Refining a minibinder against a Micrarchaeota nucleotidyltransferase domain

The target is a polymerase beta nucleotidyltransferase domain-containing protein from unclassified Candidatus Micrarchaeota.

Target sequence: MGNVVLPPEIASYLRRFSKNKKITACYLFGSYLKTPKKARDVDVCFITEGMKLGEMAKMAAEFDAPYDVSFMERMNDCAAFNVFRDGKPLFINDGNALARKWREVVGKELKYGGMRKRIFEGVKKWMNSKAPQTG

Starting binder: GPKTPREVVEDFLAAVESGLYTEDNLNQLLNAIKRAVQAIRRTEDPEERRELKAIFRRALKGQRELLDNMSDAEIDDFADELIEGRQ

The predicted pose of the binder on its target:
Amino acid sequence: MGNVVLPPEIASYLRRFSKNKKITACYLFGSYLKTPKKARDVDVCFITEGMKLGEMAKMAAEFDAPYDVSFMERMNDCAAFNVFRDGKPLFINDGNALARKWREVVGKELKYGGMRKRIFEGVKKWMNSKAPQTG
Amino acid sequence: GPKTPREVVEDFLAAVESGLYTEDNLNQLLNAIKRAVQAIRRTEDPEERRELKAIFRRALKGQRELLDNMSDAEIDDFADELIEGRQ
């Protein structure tokens, strides 16, 4: 589990960016996950380390409509938490870096019993499985 | 309906001039830059494309504090790199 039906063209974007050592992971989030036929945008969130804003802009410019590209480092804590809570990982390059980022974001925002455990188990399960095959 | 390329680029400049982008919404800035670049790339008329590039560069210069305080020359080069690809 953990795979989501992706638009066909996203695989070429993801393959290209999965080679970038500054990228920890990429998540699909937002309305496309819930109502793909009604979604205006396909929201993707990159988790990165050491990437300057100019590099982020170049990366984002590679994506045509309808993609809306976000970087978790530039999100407020609530938005970042929601990506972890509701999003689906598309790929993970560095599981240790992802776990550090998860702890940073989720540890500050956890408010109700069980939520931390559920999110952590989801990330752990993804890290222990094969990356999704993209077409 | 969908905005024309000119509307996209002019809306970006207006957003910059109104102070819309801050340290708290950099993803919005990044996507506005993305949309402007894509609009310019799709503009076929050479004179219109030239005009839109000039507006885009002006908008980026208005945001220099969020763009690592790049000089005017650095911003012009950055804009060209975004629009034309590898340079």

All structures and binding effects described here are computed predictions, and none has been measured.

Does L26->Y + F78->W lose or gain predicted affinity relative to the starting binder, our first incumbent? Binder L26 rests against target L53 and R74, and binder F78 against target G54 and K58. It loses a great deal, and the candidate has no reliable pose. Both side chains grow, so crowding is plausible, though either could be responsible.

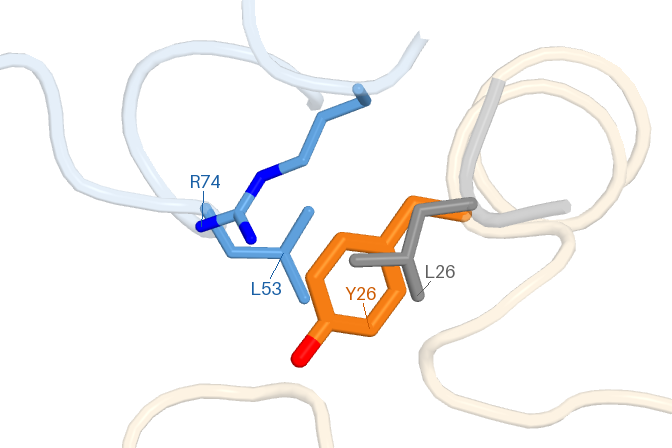
L26->Y beside target L53 and R74, with the old side chain gray, the new one orange and target residues blue. Each close-up shows one of several predicted models, with close polar atoms joined by dashes; the text counts only contacts that most of the models share.

Is there any predicted binding penalty from N27->Y + L82->A? Binder N27 touches target S70 and hydrogen-bonds to the backbone of F71 and R74, while binder L82 lies against target A57 and K58. Yes, a large one, and the docking becomes uncertain. Tyrosine probably cannot reproduce the small amide's bonds, and alanine offers less hydrophobic surface.

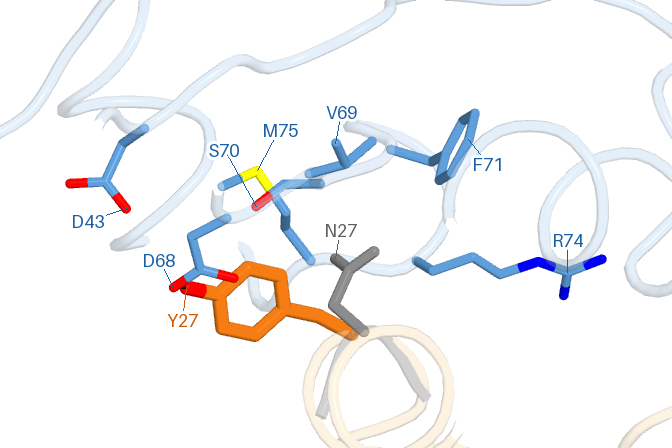
N27->Y near target S70, F71 and R74.

Is R64->K + L82->I predicted to bind less well than the incumbent? Binder R64 has no stable target contact, and L82 covers target A57 and K58. Yes, less well. Isoleucine keeps those partners and adds target A61, the new lysine makes no lasting contact, and binder K34 gains a hydrogen bond to the target's F63 backbone. These additions do not explain the decline, although isoleucine's branching suits helices less than leucine's.

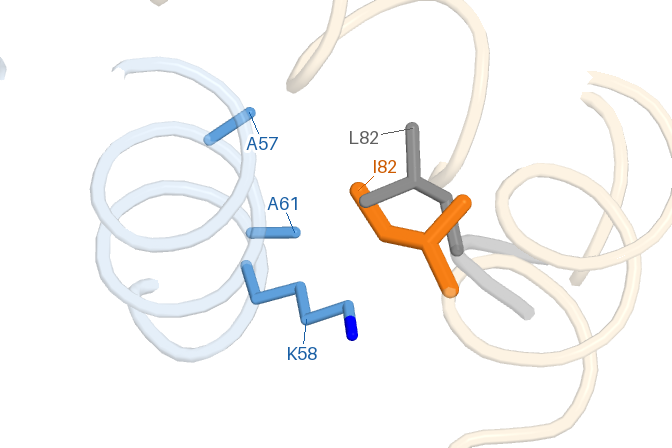
L82->I with target A57, K58 and A61.

Which way does predicted affinity move with K34->M + Q38->Y? In the binder's second helix, K34 lies along target A60, A61 and F63 and hydrogen-bonds to the Y67 backbone; Q38 bonds to target D64 and the A61 backbone. Sharply downward, with no dependable pose. Methionine cannot donate lysine's hydrogen bond, and tyrosine may be too bulky for this polar edge.

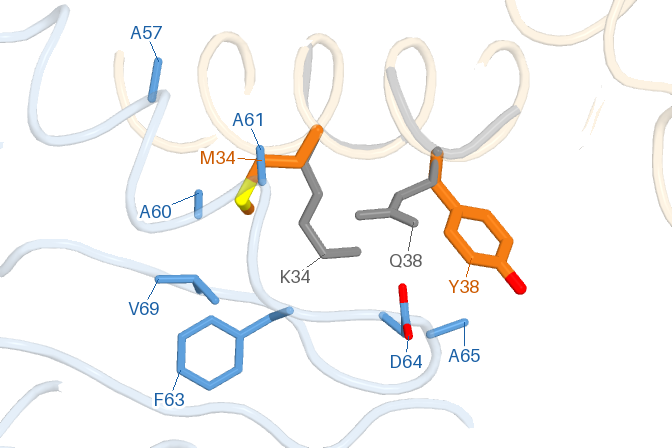
K34->M + Q38->Y overlaid on the earlier pose, near target A60, A61, F63 and D64.

Would N27->D + N31->Q make the modelled binding worse or better? Binder N27 bonds to the backbone of target F71 and R74, while binder N31 touches target D68 and bonds to the V69 backbone. Much worse, and the binder's placement is unresolved. Aspartate loses the amide's hydrogen-bond donor and glutamine extends its reach, so either might spoil the match to the target's strand.

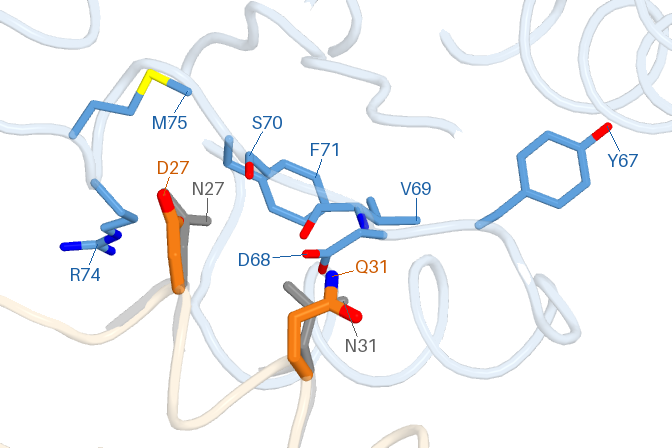
N27->D + N31->Q overlaid on the earlier pose, near target D68, V69, F71 and R74.

What does N31->V alone do to predicted binding? It replaces the binder amide that meets target D68 and the V69 backbone. Binding becomes far weaker, without a trustworthy pose. Valine is similar in size but has no side-chain hydrogen bonding, which suggests that this position needs polarity.

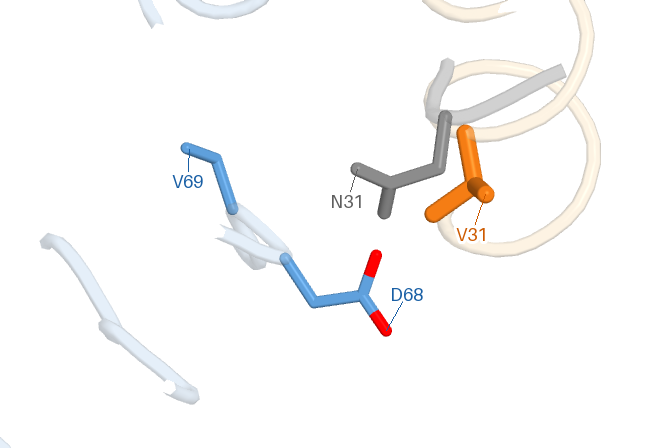
N31->V beside target D68 and V69.

Does L30->R + E81->R lose or gain predicted affinity? Binder L30 nestles among target L53, M56, A57 and F71, and binder E81 forms a salt bridge with target K58. It loses heavily, and no clear binding arrangement emerges. One arginine would bury a charge in a hydrophobic patch, and the other would face a like charge; either could be costly.

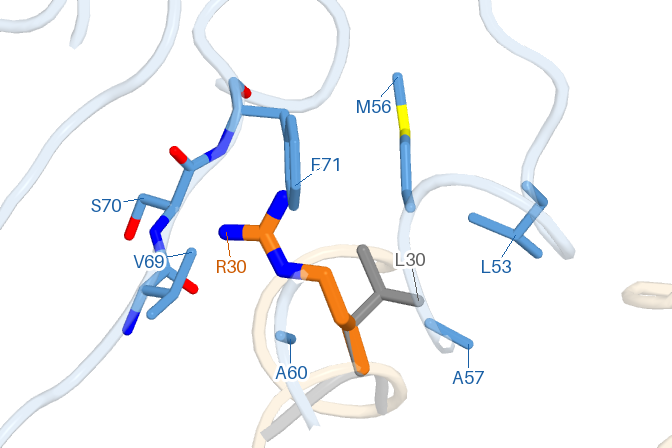
L30->R overlaid on the earlier pose, among target L53, M56, A57 and F71.

Does R86->H carry a predicted binding penalty? Binder R86 sits in the terminal loop, with no persistent target contact. No, it brings a gain, and this candidate becomes the incumbent. Histidine makes no lasting contact either, and binder Q38 loses its hydrogen bond to target D64, so the contacts leave the gain unexplained.

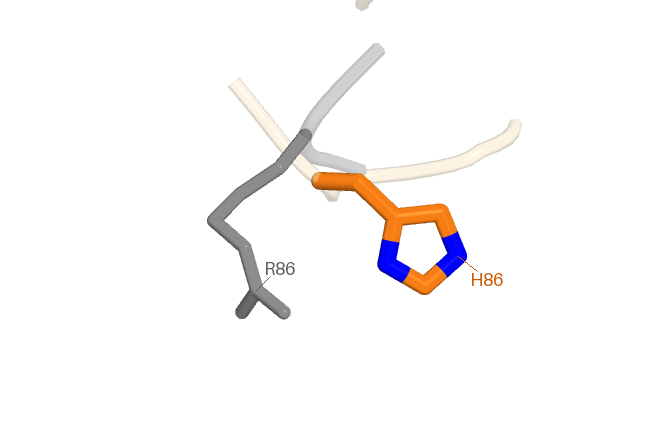
R86->H, with no target residue near enough to draw.

Is the E44->D candidate expected to bind less well than the new incumbent? Binder E44 is a loop residue that does not steadily engage the target. Yes, far less well. Aspartate keeps the charge and likewise has no regular target partner. An effect on the binder's own loop is possible, but the interface offers no explanation.

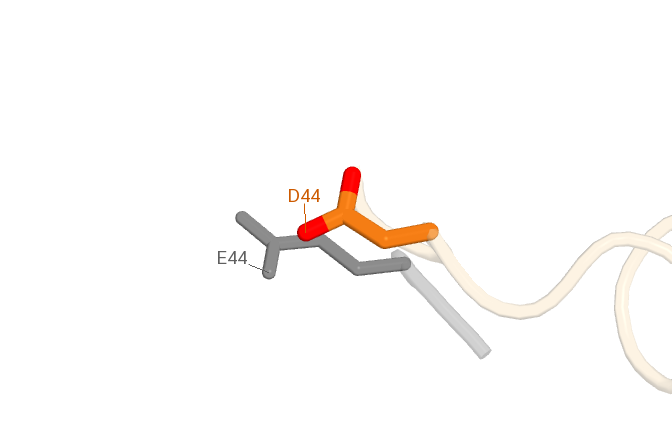
E44->D, with no target residue within drawing range.

In which direction does L29->F + L66->E shift computed affinity? Binder L29, in the second helix, has no consistent target contact, and L66, in the third, only grazes target L53. Steeply downward. The phenylalanine now leans on L53, while the glutamate still just brushes it. Nothing in these contacts accounts for so large a drop.

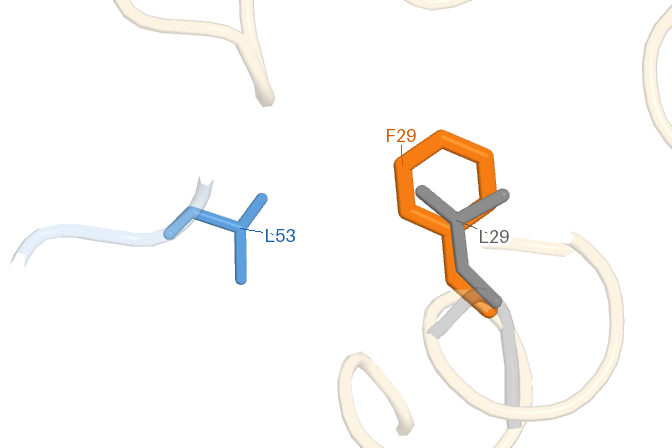
L29->F beside target L53.

Would R35->K + L82->F worsen or improve predicted binding? Binder R35 forms a salt bridge with target D68, and binder L82 sits against target A57 and K58. It worsens greatly, leaving the pose in doubt. Lysine keeps the charge but has less reach, and phenylalanine may overfill the leucine's space.

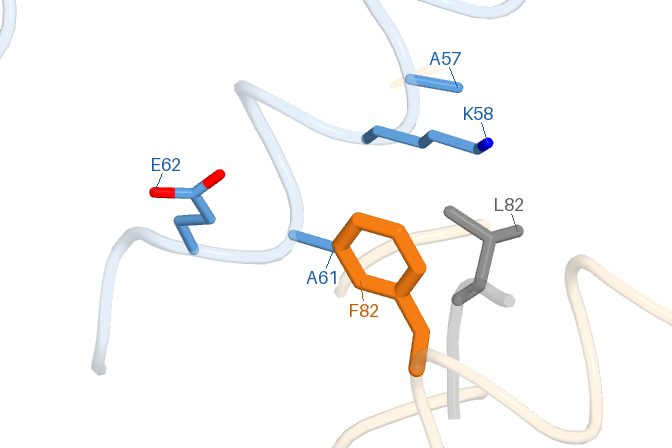
L82->F near target A57, K58, A61 and E62.

What consequence does L29->F + Q38->N have for modelled binding? Binder L29 makes no steady target contact, and Q38 now hydrogen-bonds to the backbone of target A61 and F63. Binding becomes stronger, and both substitutions enter the incumbent. N38 keeps the F63 bond, gives up the A61 bond and settles against target D64, while binder N31 gains a hydrogen bond to target D68. F29 has no stable contact here. The shorter amide may fit this target loop better, but its effect is not isolated.

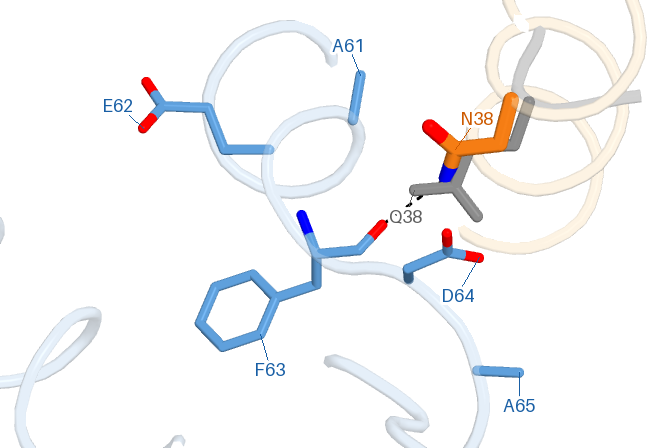
Q38->N near target A61, F63 and D64.

Does predicted affinity fall or rise with F78->L + L82->F? In the binder's fourth helix, F78 lies over target G54, and L82 over A57 and K58. It falls a long way, and the pose cannot be pinned down. The swap preserves composition, so where the ring sits probably matters: glycine leaves room for a flat side chain that the neighboring site may lack.

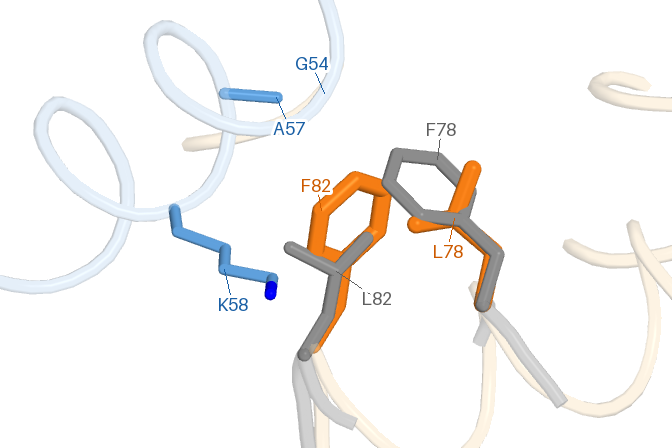
F78->L + L82->F against target G54, A57 and K58.

Does the prediction show a binding cost for R42->H + L66->E? Binder R42 makes a salt bridge with target D64, and binder L66 skims target L53. No, it shows a benefit, and the incumbent takes both substitutions. H42 hydrogen-bonds to D64, and E66 remains peripheral. A shorter polar partner may suit D64, though neither substitution can claim the credit. F29 and E66, unfavorable together earlier, now coexist, so their effect apparently depends on the surrounding sequence.

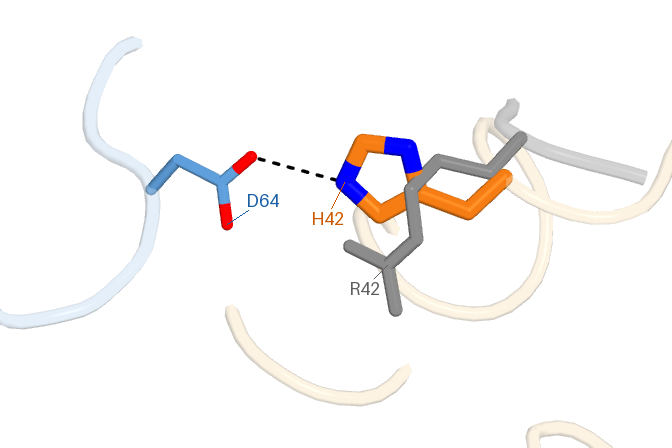
R42->H beside target D64.

On this updated incumbent, is N31->V predicted to bind less well? Binder N31 now hydrogen-bonds to both target D68 and the V69 backbone. Yes, much less well, again with no credible pose. Valine can make neither bond, and the same result in a different background strengthens the case for a polar side chain here.

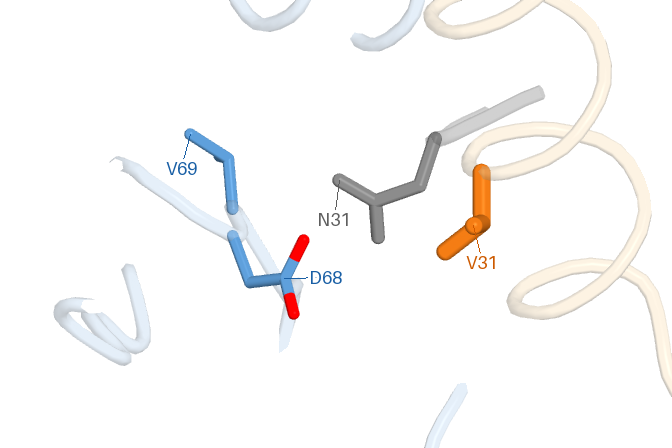
N31->V with target D68 and V69.

Where does computed affinity go with F78->Q + L82->D? Binder F78 and L82 together cover target G54, A57 and K58. Far downward, with no settled docking position. Aspartate could in principle pair with K58, but that apparently cannot make up for removing the hydrophobic cover from this target helix.

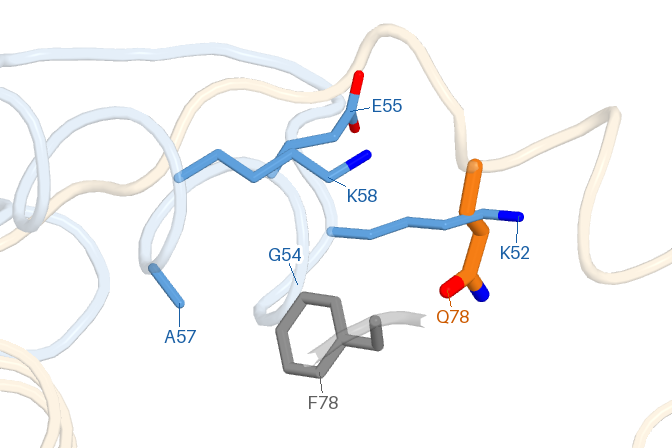
F78->Q overlaid on the earlier pose, near target G54, A57 and K58.

The best design carries L29->F + Q38->N + R42->H + L66->E + R86->H. Its predicted binding is far better than the starting binder's, and its interface is modelled with confidence.

Final binder: GPKTPREVVEDFLAAVESGLYTEDNLNQFLNAIKRAVNAIRHTEDPEERRELKAIFRRALKGQREELDNMSDAEIDDFADELIEGHQ

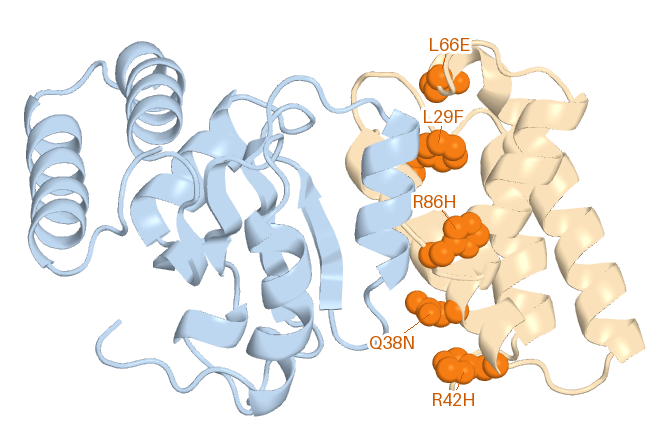
The final complex, with the target pale blue, the binder pale orange and the substituted side chains as orange spheres.

The predictions favor hydrophobic cover for the target's helix. Binder L30 meets target L53, M56, A57 and F71, flanked by L26 and F29 on L53 and I33 on A57. Binder F78 and L82 cover target G54, A57 and K58, with acidic E81 pairing with K58.

Along the target's strand and loops, they favor well-placed hydrogen bonds: binder N27 to the F71 and R74 backbone, N31 to D68 and the V69 backbone, K34 to the Y67 backbone, N38 to the F63 backbone, R41 to the A61 backbone, and H42 to D64.

They most clearly disfavor valine at binder position 31. Paired substitutions also warn, less decisively, against larger rings at 26, 27, 38 or 78, positive charge at 30 or 81, and replacing F78 or L82. Away from the interface, they favor H86 and retaining E44, for reasons the contacts do not reveal.